The target was LsrG, a protein from Alphaproteobacteria that degrades the signalling molecule autoinducer 2. The binder, a nanobody, addressed a site where a helical stretch and a short loop lay beside a β-sheet, forming a largely hydrophobic surface with some charged residues.

Target sequence: MFVVTVEVVLKEDVIEELRSAFLAMDKASAEEAGCIKYVSSADVHDPRIIRIYEEWESMDALTLHFKTPHMTEFQKVFASVEASSMQAKVYEISRELPFPN

Starting nanobody: QVQLVESGGGLVQAGGSLTLSCVASGRSIIFFTMGWFRQAPGKEREFVAAINGNDGSTNYADSVKGRFTISRDDAKNTVYLQMNSLKPEETAVYYCAALAFYYLGTEEEDYLYWGQGTQVTVSS

Here is the predicted structure of the unmutated complex.
Amino acid sequence: MFVVTVEVVLKEDVIEELRSAFLAMDKASAEEAGCIKYVSSADVHDPRIIRIYEEWESMDALTLHFKTPHMTEFQKVFASVEASSMQAKVYEISRELPFPN
Amino acid sequence: QVQLVESGGGLVQAGGSLTLSCVASGRSIIFFTMGWFRQAPGKEREFVAAINGNDGSTNYADSVKGRFTISRDDAKNTVYLQMNSLKPEETAVYYCAALAFYYLGTEEEDYLYWGQGTQVTVSS
């Protein structure tokens, strides 16, 4: 299982203009084969900060995700705004541990 | 909305060096993945090099590893391809391309924006 974390800090607070694009992307991505979870969130303290949390069954599934039509459309959205920072990381999960008592 | 213009192509002798530039306009490319592709006459366009907008990591086609270097100057909104020890078979039109996301793509279908290309001719 693979976890992807994305954090984007936009130069301007334009989340309302982008909301429908994020909703469409999240919905389409969650329907992909091998997608376990795909959720976009705005930071509660700073609406310019957007975080995407993803879970994928395999790297092959994640690689195919980047070739989907909804990814191509989302690239256009990202190209229309400016970010002050962006980070994306992929983690391979060795195991899920029980919550500590 | 992103315009890419390549420059720096020309005629060079085998074993020589050349630096290509790609100037972006309309938008900052600081977090875009940027790539170089080339197309020789009668062949399909092929991947040469890419530099990731997320962490600056690079990928090169096996045929150019150790001889070509991709780099970026975000203050100038510009990407470079340093080509050393050039071979005649590297004669091609070289294209700059942009992927407006963090994925490091090696296929031309991964890239959304393209320049018009610059000709590189390597003579024997």

Every structure and outcome here was a prediction, with no measured affinity behind it. Residues were numbered sequentially along each chain, not by an antibody scheme. Each mutant was made from and compared with the parent sequence, meaning the best design up to that point.

## Mutant 1: L99W/Y103V

In the binder's CDR3 loop, L99 rested against target Q75, and Y103 against target F66. With tryptophan and valine in their places, the mutant ranked far lower. It could not be placed reliably on the target, so neither replacement could be singled out.

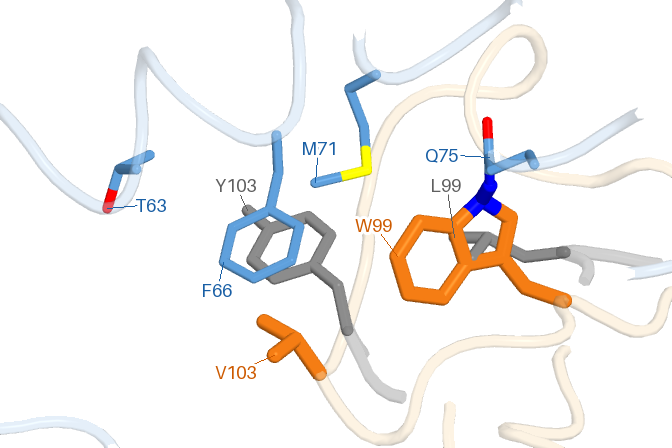
L99W/Y103V is shown near target T63, F66, M71 and Q75, with old side chains in gray, new ones in orange and target residues in blue. Dashes in these pictures mark polar contacts in a single prediction; a bond that most other predictions lack is treated as absent in the text.

## Mutant 2: Y103E

Binder Y103, the partner of target F66, became glutamate. Predicted affinity fell sharply. No dependable bound structure emerged, but a charged carboxylate was probably a poor substitute for a ring against phenylalanine.

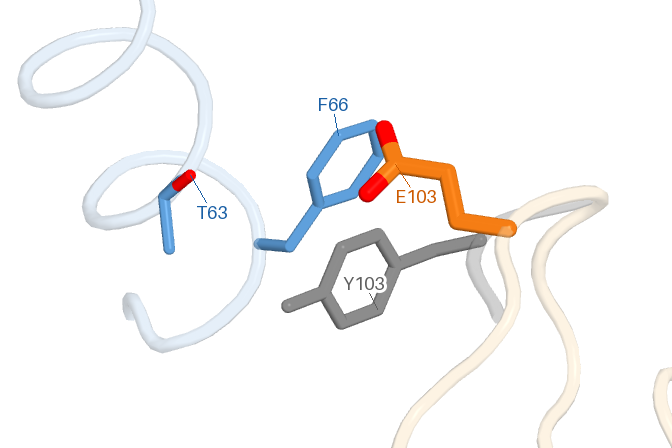
Y103E is laid onto the earlier design's pose, beside target T63 and F66.

## Mutant 3: L99F

Phenylalanine replaced binder L99, which had touched target Q75. The result was a predicted loss. The ring kept that contact and reached target F66, but binder D110 lost its salt bridge to target K67. The extra bulk may have displaced the loop.

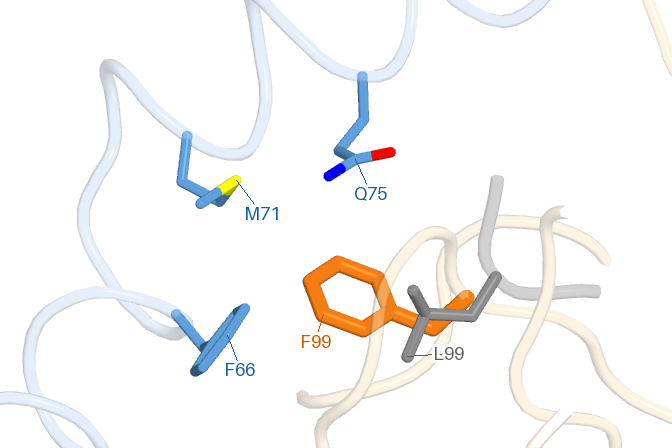
L99F appears with target F66, M71 and Q75.

## Mutant 4: Y102G

Binder Y102, nestled among target V6, F66, M86 and A88, was reduced to glycine. By the model, this mutant was less likely to bind. G102 only grazed M86, and new contacts from binder R27 and F101 apparently could not make up for the missing ring.

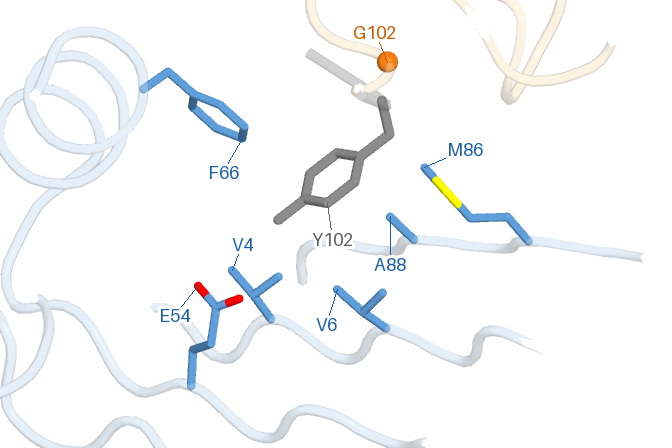
Y102G is shown among target V6, F66, M86 and A88.

## Mutant 5: N54L

In CDR2, leucine replaced N54, which had touched target A88 and hydrogen-bonded to its backbone. A large predicted loss followed, and the binder's position became uncertain. Leucine's branched, nonpolar side chain may have fitted badly against the strand's polar backbone.

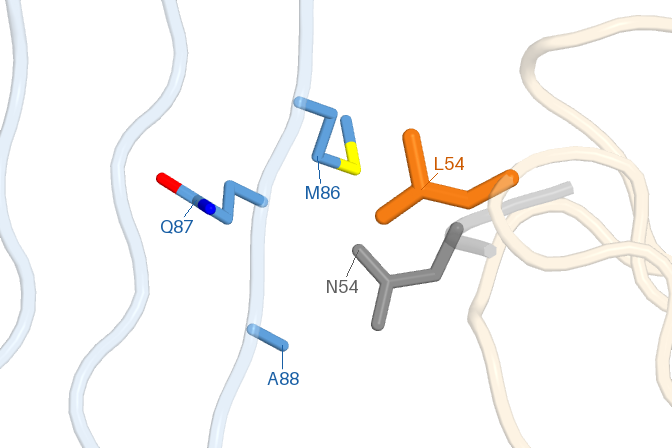
N54L is drawn beside target M86, Q87 and A88.

## Mutant 6: L99D/Y102F

Binder L99, against target Q75, became aspartate, while Y102, against target V6, F66, M86 and A88, became phenylalanine. The pair ranked much lower and gave no trustworthy complex. Burying a charge seemed a likelier cause than removing a hydroxyl, although the two were not separated.

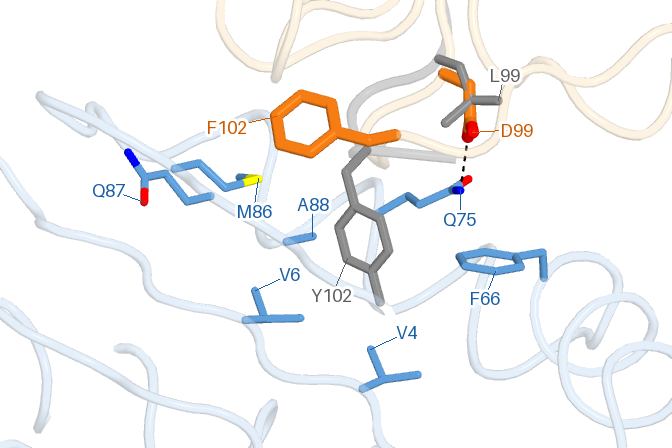
L99D/Y102F appears with target V6, F66, Q75, M86 and A88.

## Mutant 7: F31L/N54G

F31 in CDR1 lay along target A83 to M86, and binder N54 bonded to the backbone of target A88. With leucine and glycine there, predicted affinity rose, and both replacements entered the parent sequence.

L31 touched target V8, F78, A83 and M86, while G54 barely reached the strand. Binder S28 and I30 gained contacts with target E82 and S84, respectively, though binder A100 lost its hydrogen bond to target Q75. Leucine plausibly fitted a hydrophobic recess that the rigid ring had not entered, but this mutant alone could not divide the credit.

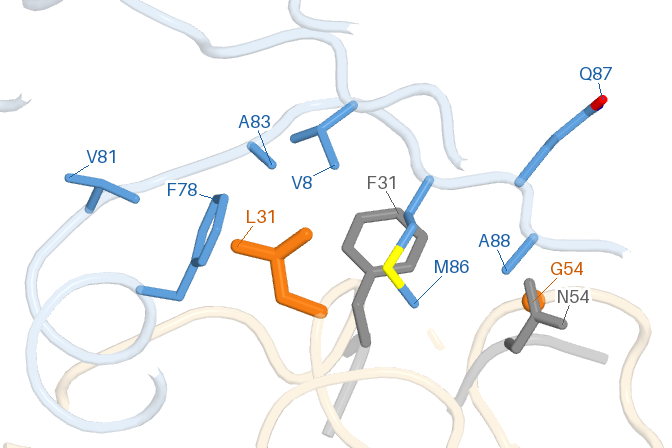
F31L/N54G is shown with target V8, F78, A83, M86 and A88.

## Mutant 8: F32P

Proline replaced binder F32, which had leaned on target A79. The model made this mutant far less likely to bind and found no convincing placement. Proline removed both the aromatic ring and a backbone NH, and may have distorted CDR1.

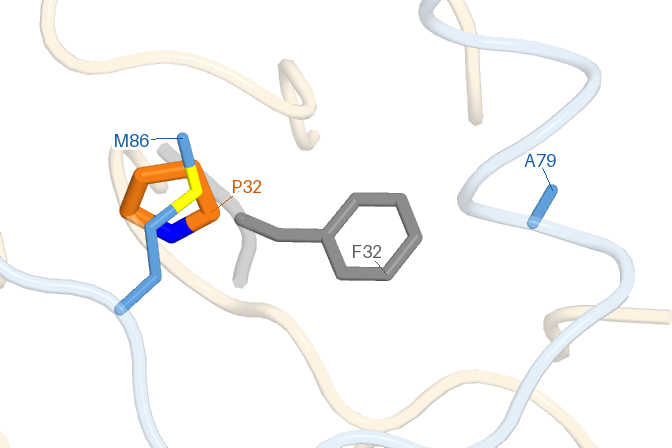
F32P is drawn near target A79 and M86.

## Mutant 9: Y102D/D110A

Binder Y102 now touched target V4, V6, F66 and A88 and hydrogen-bonded to E54, while binder D110 paired with target K67. Changing them to aspartate and alanine lowered predicted affinity. The binder shifted, leaving D102 skimming the strand and A110 against target F66, with a backbone hydrogen bond to Q75. Losing either the ring or the salt bridge could have been responsible.

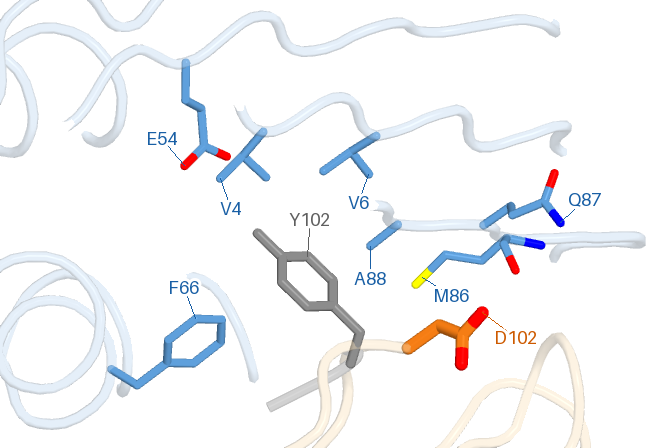
Y102D appears among target V4, V6, E54, F66 and A88.

## Mutant 10: L31F

Binder L31, in contact with target V8, F78, A83 and M86, reverted to phenylalanine. The mutant ranked far lower and had no reliable bound arrangement. Because G54 remained, this showed that leucine mattered in that background, probably through its shape, since both side chains were hydrophobic.

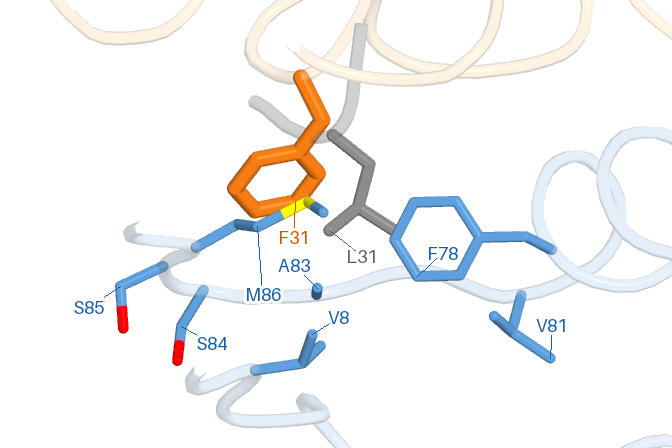
L31F is shown beside target V8, F78, A83 and M86.

## Mutant 11: G26I

Isoleucine replaced G26 in CDR1, which had only brushed target E82. This brought a predicted gain, and I26 joined the parent sequence.

The new side chain lay on target A79. Binder R27 formed a backbone-to-backbone hydrogen bond with that alanine, and S28 exchanged its hydrogen bond to target E82 for one to the backbone of A83. Swapping flexible glycine for a β-branched residue may have steadied the loop while adding hydrophobic contact.

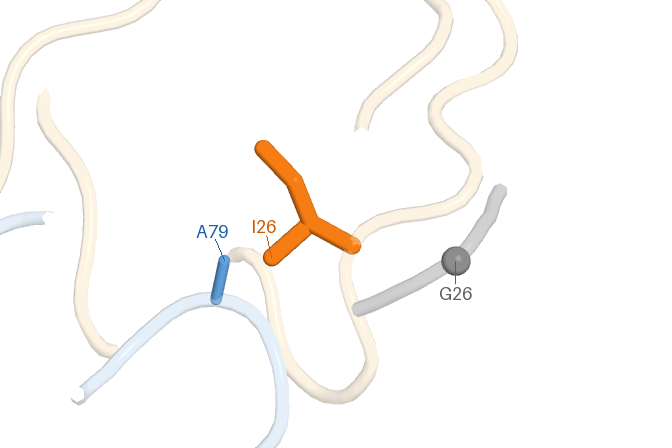
G26I is shown at target A79, with the old binder laid onto the new pose.

## Mutant 12: I30Q/G53W

Binder I30, resting on target A83 and S85, became glutamine, and G53, at the fringe of target M86, became tryptophan. Predicted affinity fell steeply. Q30 made only glancing contact, W53 found no steady partner, and binder R27 lost its backbone bond to target A79. Lost packing or poorly accommodated bulk could explain the result.

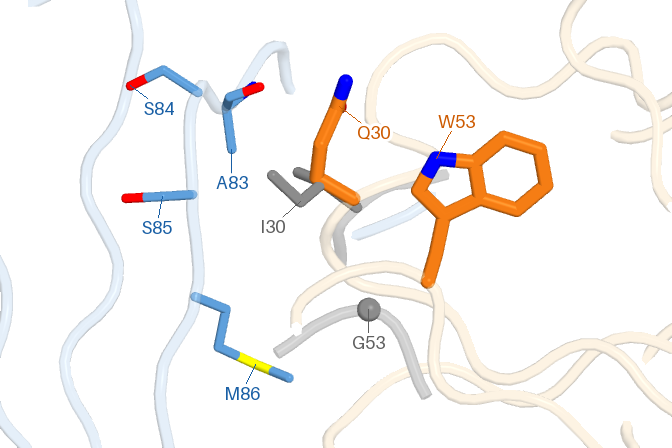
I30Q/G53W appears along target A83, S84, S85 and M86.

## Mutant 13: L31D

Aspartate replaced binder L31, by now surrounded by target V8, F78, V81 and A83. The predicted loss was large. D31 retained only A83, and binder R27 lost its salt bridge to target E82. This nonpolar recess presumably offered nothing to repay stripping water from a carboxylate.

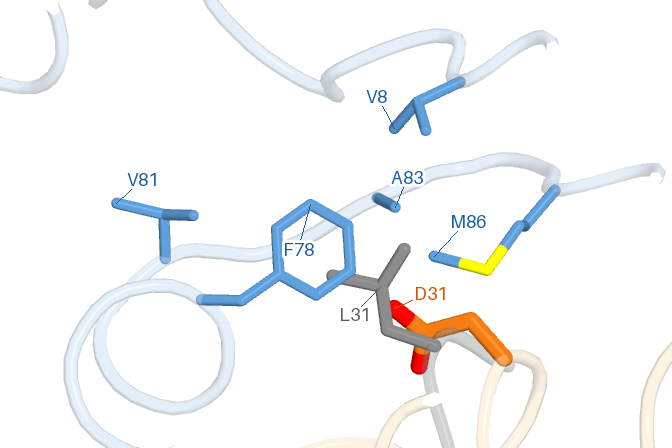
L31D is drawn among target V8, F78, V81 and A83.

## Mutant 14: Y103D/D110L

Binder Y103, lying on target T63 and F66, became aspartate, and D110, paired with target K67, became leucine. This mutant ranked lower. D103 had no lasting contact, L110 touched K67 without pairing charges, and binder Y102 left target V6 and A88. The result fitted a need for the ring at 103, although D110L may have contributed.

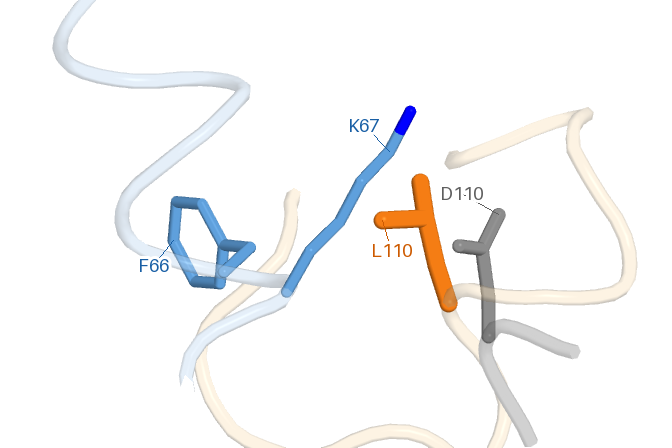
D110L is shown with target F66 and K67.

## Mutant 15: S28R

Arginine replaced binder S28, which had touched target E82 and bonded to the backbone of A83. Binding became much less likely, by the model. R28 sat near target K11, and binder R27 lost its salt bridge to E82. Repulsion between positive charges probably unsettled this part of CDR1.

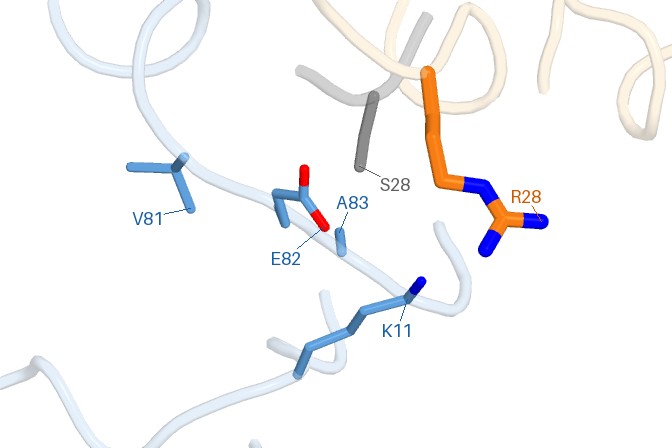
S28R appears near target K11, V81, E82 and A83.

## Mutant 16: F32Y/D110N

Binder F32, against target F78 and A79, became tyrosine, while D110, the partner of target K67, became asparagine. Predicted affinity was essentially unchanged, and the parent sequence was retained. Y32 kept the packing and added hydrogen bonds to the backbone of target Q75 and A79, whereas N110 scarcely met K67. Either a gain offset a loss, or neither replacement mattered much.

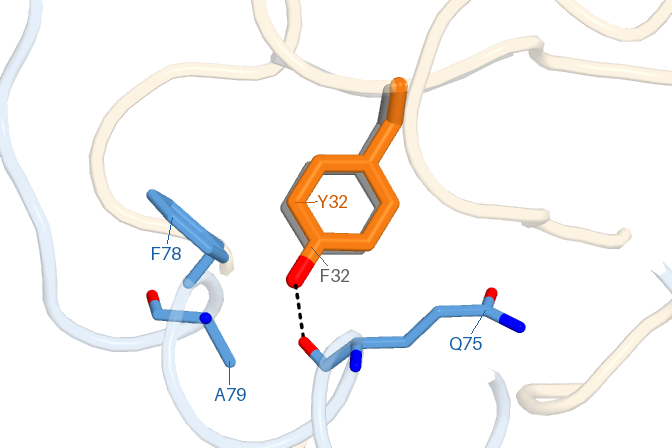
F32Y is drawn with target Q75, F78 and A79.

## Mutant 17: Y102M

Methionine replaced binder Y102, which had contacted target V6, F66 and A88. Predicted affinity fell. M102 touched target M86 and A88 but missed V6 and F66, suggesting that a flexible hydrophobic chain could not fill the space as the broad ring had.

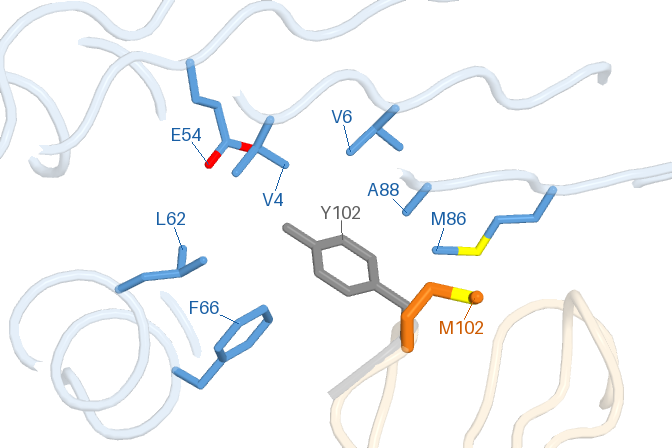
Y102M is shown among target V6, F66, M86 and A88.

## Mutant 18: I30Y/F101I

Binder I30, on target A83 and S85, became tyrosine, and F101, among target M71, F74, F78 and M86, became isoleucine. The mutant ranked far below the parent sequence. Y30 lay along target S84 to M86, while I101 touched F66, M71 and Q75. Losing aromatic packing against F74 and F78 was a plausible cause, but neither replacement was tested alone.

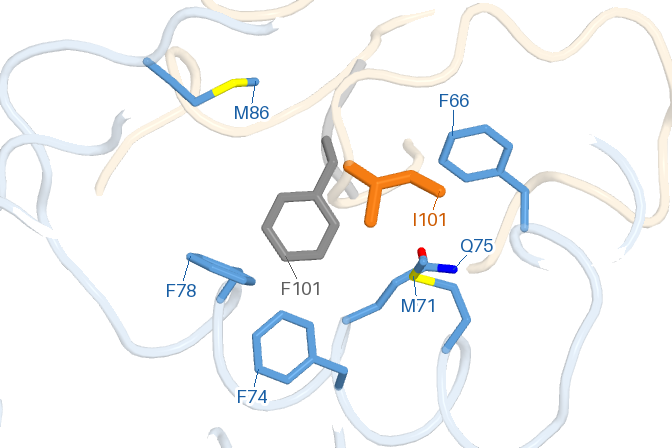
F101I appears with target F66, M71, F74, Q75, F78 and M86.

## Mutant 19: Y102H

Histidine took the place of binder Y102 against target V6, F66 and A88. The outcome was a predicted loss. Like methionine, it reached only target M86 and A88, and binder L31 again lost target V8. The smaller, more polar ring probably could not span the pocket.

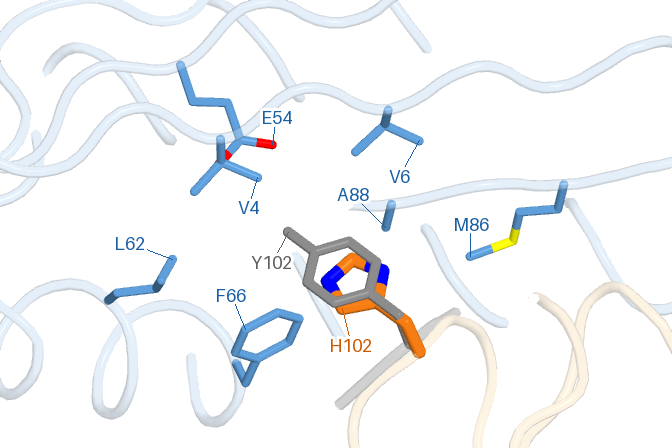
Y102H is drawn among target V6, F66, M86 and A88.

## The best design and the target's preferences

The best design carried G26I/F31L/N54G and ranked far higher than the starting nanobody, with an interface predicted at moderate confidence.

Final sequence: QVQLVESGGGLVQAGGSLTLSCVASIRSIILFTMGWFRQAPGKEREFVAAINGGDGSTNYADSVKGRFTISRDDAKNTVYLQMNSLKPEETAVYYCAALAFYYLGTEEEDYLYWGQGTQVTVSS

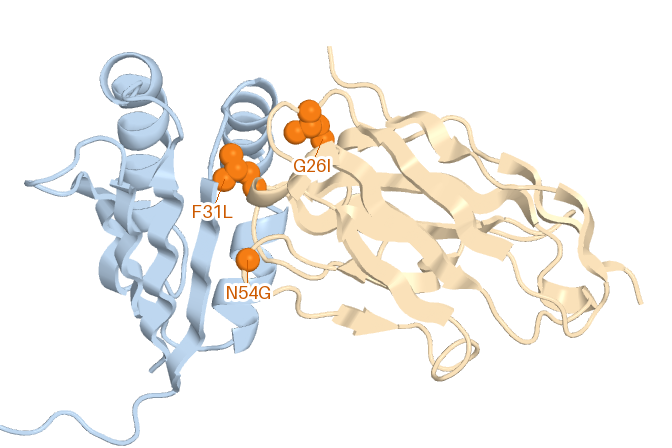
The final complex is shown with the target in pale blue, the binder in pale orange and side chains that differ from the start as orange spheres.

In CDR1, the predictions favored aliphatic side chains of the right shape: I26 on target A79, and L31 among target V8, F78, V81 and A83. Between them, binder R27 paired with target E82, and the small, polar S28 bonded to the target backbone. Binder I30 added packing, as did an aromatic ring at 32. In CDR2, glycine at 54 was compatible with the best design, though its separate benefit was never shown.

In CDR3, the predictions favored aromatic residues: F101 against target M71, F74, F78 and M86, Y102 spanning target V6, F66 and A88, and Y103 on target T63 and F66. Single replacements supported both tyrosines, whereas the evidence for F101 and for the salt bridge from D110 to target K67 was less direct.

The choices to avoid in the binder, by these predictions, were negative charge at 31 or 103, arginine at 28, phenylalanine at 31 or 99, proline at 32, leucine at 54, and glycine, methionine or histidine at 102. Overall, the model favored closely fitted hydrophobic side chains in the target's recesses, flanked by hydrogen bonds to its backbone.